# Designing a minibinder against a putative DNA-binding protein from Pseudonocardia

Target sequence: MPDAQPSSSPDSLPLSGELLRALREQTGLSQNQARKAAGVGQSSLSRTEAGESRPTPRLVRAVLQVYAQHGVDSLTPERIDELVEQAQALEVERVDARVVLQSGSAHRFQWRIHEAERVARLVRSYHPSVIIGPLQTRSYAGAVFTPDAQLDEQDAAQSVDARMERAQLLADPSRSWQMVQNEQALRWLVGSYRQQAEQLESIAGIATQPNVSFRVLALDTVAPRPAPVSGFHLYDDTQALVGTESGSTLIQDPDYIAMYAQLHAELSELALSEGESLELVRHLADDYRERS

Starting binder: GEKMKVTIEIYDAYGNMIIMQNIKIDEDSEIGKKVREKVEKEYDGEKTRLEVAIDVLEFLIEHIEDEEIREILEYMLEMGREELKKQ

Predicted structure:
């Protein structure tokens, strides 16, 4: 609204591009003169006055100090501080950060993963070293989560159960899955020959579903740079789940999501076709079945 | 030792999750004991939630050898430090 003055005091007008221009015009300085005196870019000052860029605290303090020196008596140090505080409040990213300690299962983190999976209509997955979680049979998942010194029996059982709940989502034909799986994960015997054959036979069945794209990254493929060493999932374009040996990360930052989406697309382009991938899986399944 | 799960959470002003990092640490290890000591400063009222998150992030960055995790922790630390400057 042009010409609005909502306060009872002339010195209480809120920070705006129009206010900054009016104060500069009171000095008689041009934008070029003001920006030179304040040590700021003319493009930055011009866009800020026009409302095309948000005023930063640095720009606001720098120009207002100059204007106060050029005869704008209303710009007391206290008023300048007030307007700089308003610029600080316009800075976008206020965050809340906290640390939560839990013994045993991390229910809060698992709940968020389950929710991300439950609402997603497109899931893009990659894993270099183990079979992608939703594809795992119970026996394979059991072998991956076998209790040891670093994973007690309760955590192992809960991990297997969580893996099986994720696998149930594959049955929903309204969800699409795009999976890229390194060949070495299909070949690495995690359990018995029988368990591996069962696992590969299960993938072969799943890979024929219209809603599932399963592609294998062959052993002799030149890796992208840098080479991906961790598995990840993208849930639509809204969340990424990244797992390492040391922990898991759930991310909603658009820059990270874009990075993982690009990586998944690159891996997909390098992978075997769906048909070639299915042939490889069936061959490996037969091989392990004969050895069982 | 029993594993302790350390979850570090960053949310925007509207309560939307930006990033959430979960790390398993042996609670009886020197690293686990130090993390617990830092978090207890919040419970004792000596430090705010944000200050504790920054202290834990700084500590883990120096002691976690997984490069991929360290990069995420550094990103989270930057966000926490920027927020602390505003307060």

All structures and binding changes described here are computed predictions, not observations.

## The strands and their surroundings

Trial 1 makes p.Ala13Ser + p.Leu50Gly in the binder. Loop residue Ala13 forms a backbone hydrogen bond with target Arg94, and Leu50, in helix 2, grazes target Ala97. Once both are introduced, predicted binding weakens. Ser13 loses that bond and only brushes target Glu93, while glycine may destabilize the helix. The starting design remains the parent, the best so far.

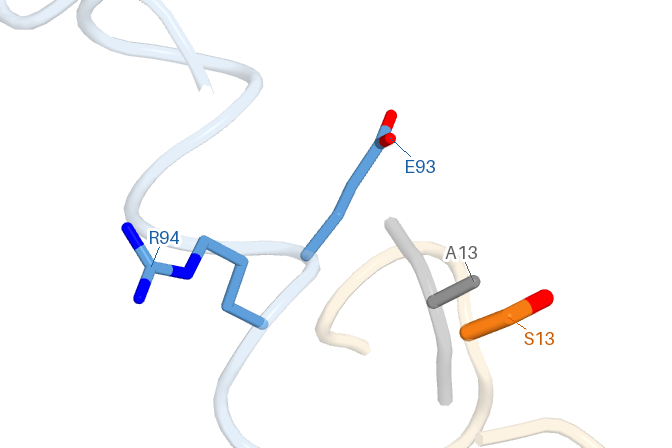
Binder p.Ala13Ser near target Glu93 and Arg94, with the old side chain gray, the new one orange and target residues blue. In every panel, a dashed line is a polar contact in that particular model; a bond that most other predictions lack is treated as absent in the text.

Trial 2, p.Ile23Val, shortens a strand 2 residue that lightly touches target Ser246 and Gly247. Compared with the parent, it is predicted to reduce affinity sharply. No reliable pose emerges, and such faint contacts do not explain why.

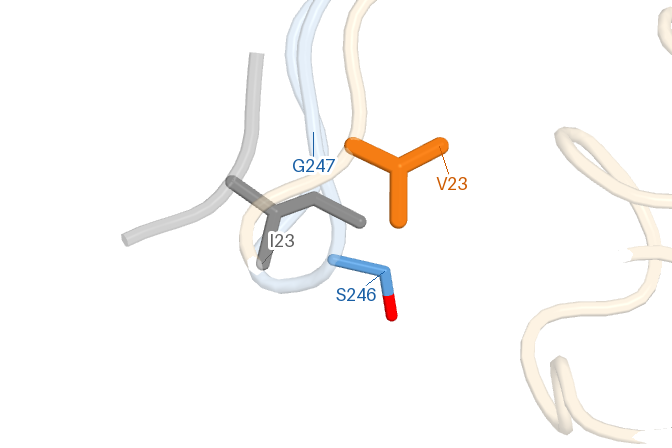
Binder p.Ile23Val near target Ser246 and Gly247.

Trial 3 is p.Ile19Phe + p.Tyr75Trp. Ile19, in strand 2, rests on target Thr249 and Ile251; Tyr75, in helix 3, hydrogen-bonds to target Asp253 and lies against Tyr256. Carrying both, the binder is probably far weaker than the parent. Its pose is uncertain, perhaps because one or both larger rings cannot fit.

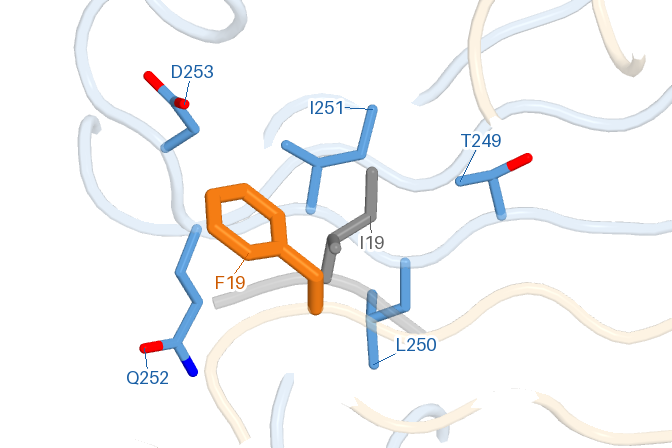
Binder p.Ile19Phe, overlaid on the parent's pose, beside target Thr249 to Asp253.

Trial 4 is p.Lys5Tyr + p.Arg49Met. Lys5, in strand 1, pairs its backbone with target Gln102 and lies along Gly104 to Ala106. Arg49, in helix 2, touches target Ala97 and the like-charged Arg98. The variant is predicted to outbind the parent and replaces it. Tyr5 keeps the pairing and packing, while Met49 contacts target Arg98 and Val99. Relief of charge repulsion is plausible, although either substitution could be responsible.

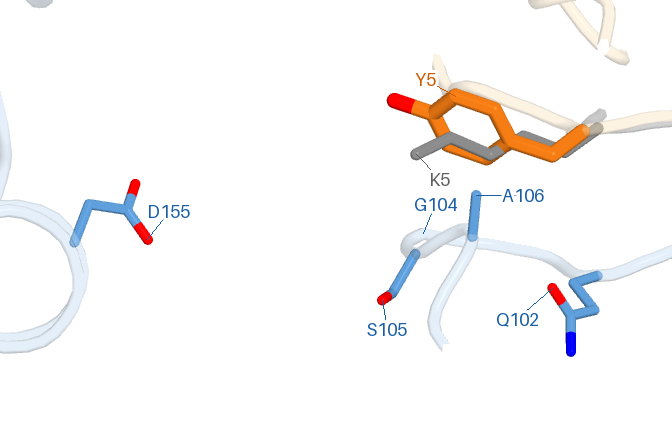
Binder p.Lys5Tyr near target Gln102 and Gly104 to Ala106.

Trial 5, p.Glu83Lys, reverses a charge in helix 3, where the glutamate touches target Arg94 and Val95. The computed outcome is a gain, and this variant becomes the parent. Lys83 forms a salt bridge with target Asp96, and binder Tyr11 settles against target Val95 and Asp96. A positive charge appears to suit this spot.

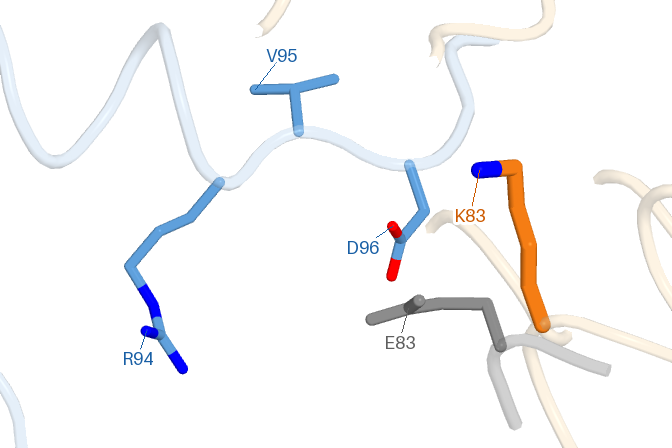
Binder p.Glu83Lys near target Arg94, Val95 and Asp96.

Trial 6 is p.Met20Trp + p.Asn22Tyr. Both strand 2 residues lean on target Phe109, and Met20 also reaches Arg108 and Arg112. With these rings introduced, predicted binding becomes much weaker. Backbone pairing survives, but Trp20 misses target Arg108, and binder Ile19 loses its packing on target Thr249 and Ile251. The added bulk may displace the strand.

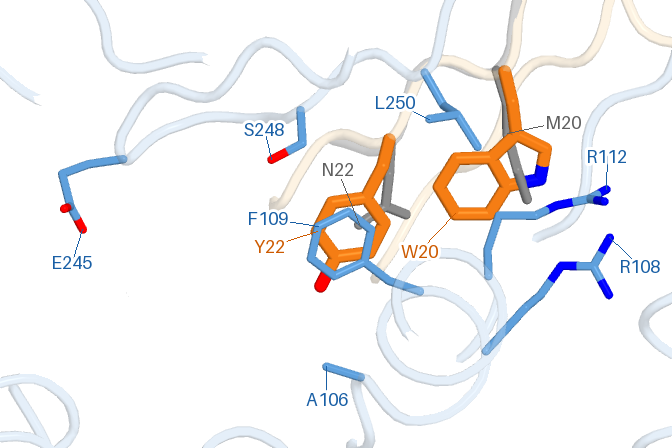
Binder p.Met20Trp + p.Asn22Tyr near target Arg108, Phe109 and Arg112.

## The rim and the flanking helices

Trial 7, p.Glu27Phe, alters a loop residue that skims target Ser103. It is predicted to leave affinity about unchanged, and the parent stays. Phe27 finds no lasting contact, suggesting that this position contributes little.

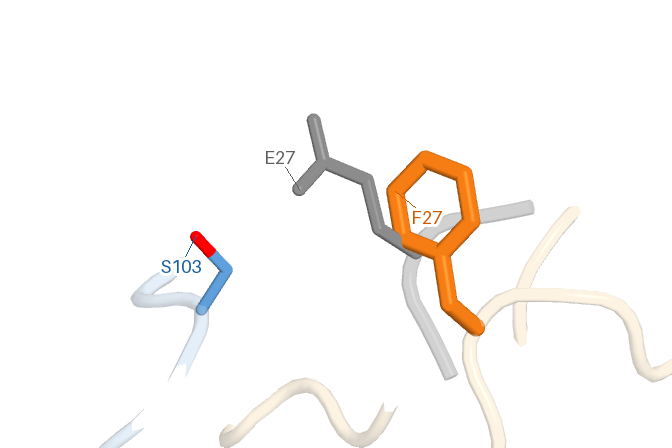
Binder p.Glu27Phe near target Ser103.

Trial 8 is p.Lys3Phe + p.Glu9Asp + p.Arg36His + p.Leu50Phe. In strand 1, Lys3 pairs with the backbone of target Gly104, and Glu9 forms salt bridges with target Arg98 and Arg108. The helical residues Arg36 and Leu50 touch target Leu101 and Asp96, respectively. Carrying all four, the binder is probably weaker than the parent. The new residues retain these contacts, although binder Met20 and Lys83 lose some packing, so no single cause stands out.

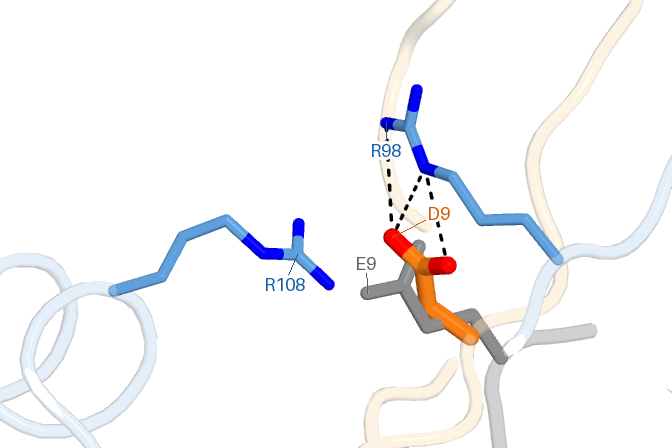
Binder p.Glu9Asp near target Arg98 and Arg108.

Trial 9 makes p.Ile69Tyr + p.Lys83Asp in helix 3. Ile69 just reaches target Gly247, and Lys83 bridges to target Asp96. The variant is predicted to underperform the parent. Tyr69 spreads over target Thr244, Ser246 and Gly247, while Asp83 switches its salt bridge to target Arg94. Giving up Asp96 may be the cost, consistent with trial 5, but the tyrosine could also contribute.

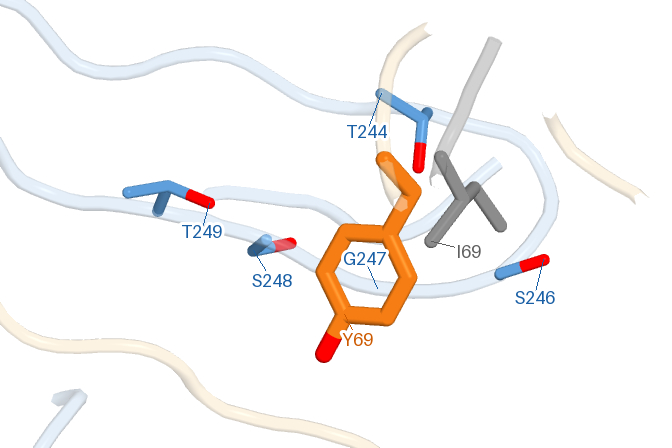
Binder p.Ile69Tyr near target Thr244, Ser246 and Gly247.

Trial 10 is p.Ile18Lys + p.Ile69Met. Ile18, in strand 2, pairs its backbone with target Gln252 and Asp253, and Ile69 again grazes target Gly247. The modelled result is a gain, giving a new parent. Lys18 preserves the pairing, Met69 covers target Thr244, Ser246 and Gly247, and binder Ala13 now meets target Gly51 and Ser53. Flexible methionine may fill its space better, though its effect is not isolated.

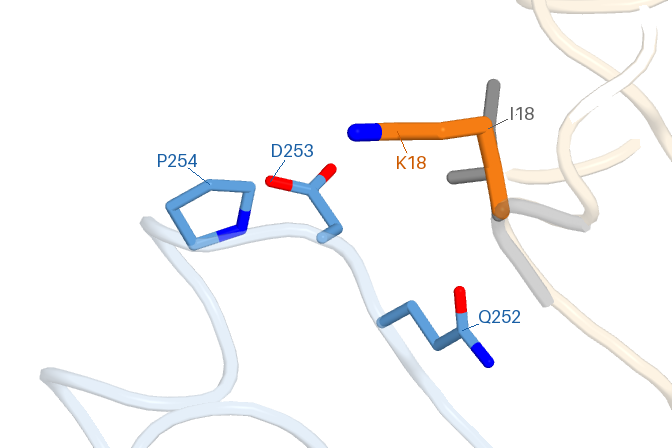
Binder p.Ile18Lys near target Gln252 to Pro254, with the old binder overlaid on the new pose.

## The paired strands and their connecting loop

Trial 11 is p.Met4Gln + p.Asp12Thr. Met4, in strand 1, rests on target Leu101, while loop residue Asp12 brushes target Gly51 and Val95. Once both are introduced, predicted binding falls steeply. Gln4 still meets the leucine, but Thr12 has no stable partner and binder Ala13 leaves target Gly51 and Ser53. A polar group against leucine, or a reshaped loop, could be responsible.

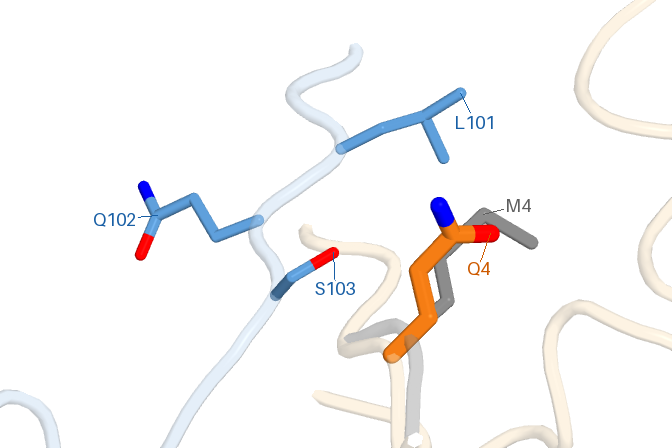
Binder p.Met4Gln near target Leu101 to Ser103, with the old binder overlaid on the new pose.

Trial 12 is p.Met20Thr + p.Leu50Lys. Met20 spans target Arg108, Phe109 and Arg112, and Leu50 lies on target Asp96 and Ala97. The pair is predicted to reduce affinity greatly. Lys50 gains a salt bridge to target Asp96, but Thr20 reaches neither arginine. Threonine may be too short, or the binder's helix may need its leucine.

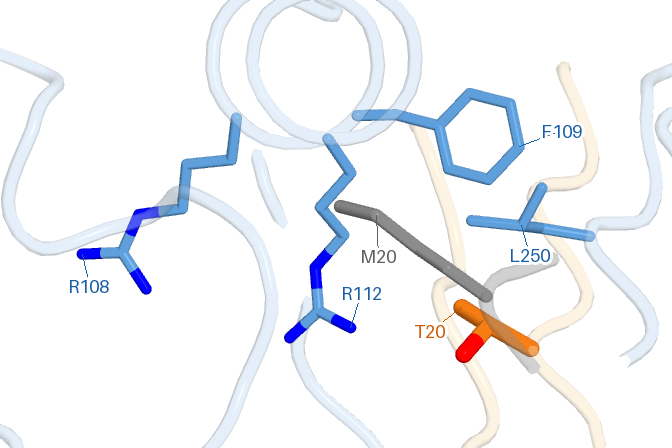
Binder p.Met20Thr near target Arg108, Phe109, Arg112 and Leu250.

Trial 13 is p.Glu9Trp + p.Asp12Thr + p.Ile23Thr + p.Met49Trp. Glu9 bridges to target Arg98 and Arg108, and Met49 touches target Arg98 and Val99; Asp12 and Ile23 make only glancing contacts. Carrying these, the binder is probably far weaker than the parent. No dependable pose is found. Lost charge pairing and crowding are candidates, but substitutions at 12 and 23 also featured in earlier large losses.

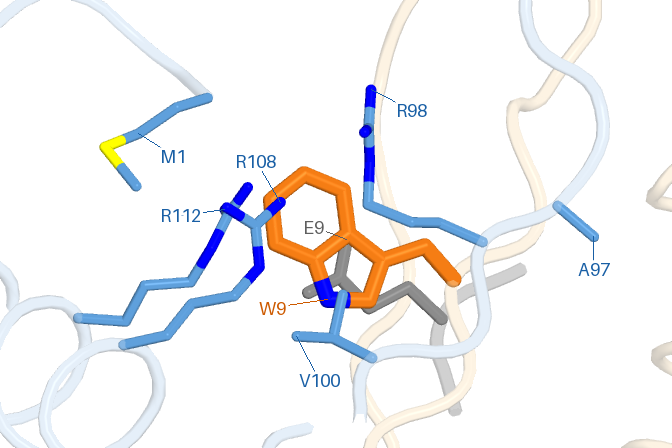
Binder p.Glu9Trp, overlaid on the parent's pose, near target Arg98, Arg108 and Arg112.

Trial 14 is p.Glu9Asp + p.Tyr14Asn. Glu9 holds the same target arginines, while loop residue Tyr14 nestles against target Leu15 to Gly17, Gly51, Pro55 and Leu90. The variant is expected to bind less well than the parent. Asp9 keeps its salt bridge to Arg108 but not to Arg98, and Asn14 makes no steady contact. Both side chains may be too small.

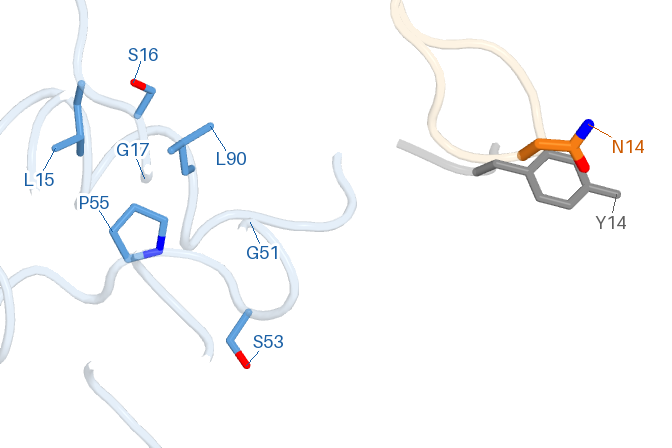
Binder p.Tyr14Asn near target Leu15, Gly51, Pro55 and Leu90.

## The second strand

Trial 15 is p.Lys18Leu + p.Met20Glu + p.Met49Asp + p.Glu67Pro. Lys18 lies on target Asp253, Met20 on target Arg108, Phe109 and Arg112, and Met49 on target Arg98 and Val99; Glu67, in helix 3, has no regular partner. The predicted outcome is a wash, so the parent stays. Leu18 keeps its contacts and Glu20 forms a salt bridge with target Arg112, but Asp49 only grazes target Ala97. Gains and losses may cancel.

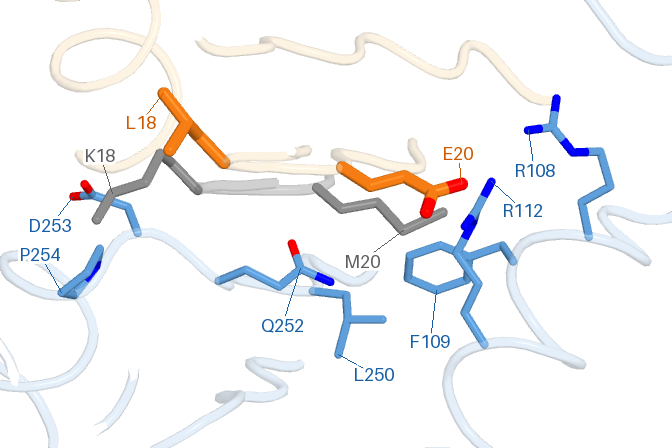
Binder p.Met20Glu + p.Lys18Leu near target Phe109, Arg112 and Asp253.

Trial 16 is p.Lys18Leu + p.Met20Glu + p.Gln21Asn + p.Asn22Val. Lys18 and Met20 start as before, Gln21 hydrogen-bonds to target Ser248 and Thr249, and Asn22 touches target Phe109. With all four introduced, predicted binding tightens, and the variant is kept. Glu20 again bridges to target Arg112, Asn21 retains the bond to Thr249, and Val22 rests on Phe109. Valine favors strands and suits an aromatic neighbor. The contrast with trial 15 could reflect the substitutions at 21 and 22, or the retention of Met49 and Glu67.

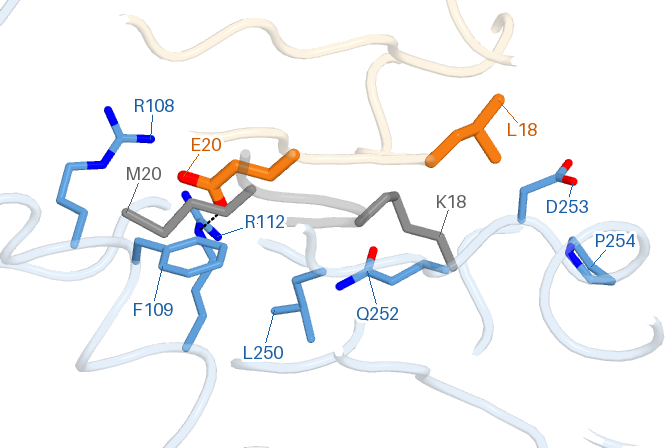
Binder p.Met20Glu + p.Lys18Leu near target Arg112, Leu250 and Gln252.

## What the target asks of a binder

The best design combines trials 4, 5, 10 and 16. It has a confidently modelled interface and is predicted to bind far better than the starting design.

Final binder: GEKMYVTIEIYDAYGNMLIENVIKIDEDSEIGKKVREKVEKEYDGEKTMLEVAIDVLEFLIEHIEDEEMREILEYMLEMGREKLKKQ

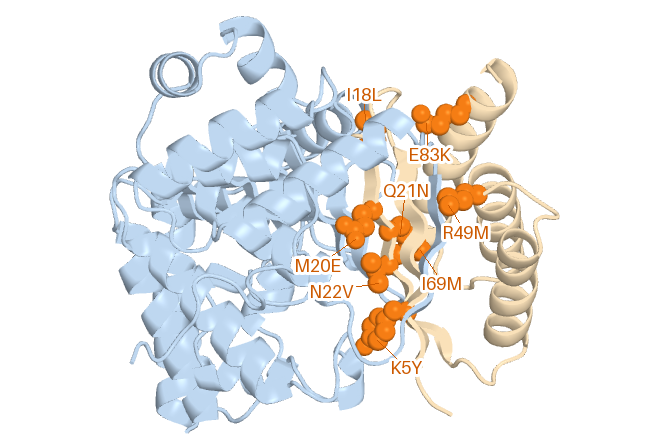
The final complex, with the target pale blue, the binder pale orange and side chains that differ from the start as orange spheres.

The predictions favor backbone pairing along two edges: binder residues 5 to 11 with target Asp96 to Gln102, and binder residues 18 to 24 with target Ser246 to Asp253. Nonpolar side chains accompany this pairing: Met4 and Val6 on target Leu101, Ile19 on target Ile251, Val22 on target Phe109, and Met69 near target Thr244. Tyrosines suit binder positions 5 and 75, and possibly 14, although Tyr14 has no clear contact in the final model.

Favored charges are glutamates at binder positions 9 and 20, facing target Arg98 and Arg112, and lysine at 83, near target Asp96, the best-isolated gain. Position 49 seems better uncharged.

The predictions argue against shortening Ile23 and, less firmly because the substitutions came in groups, against aromatic bulk at 19, 20 and 22, threonine at 12 or 20, shortening Glu9, and replacing Met4 or Leu50.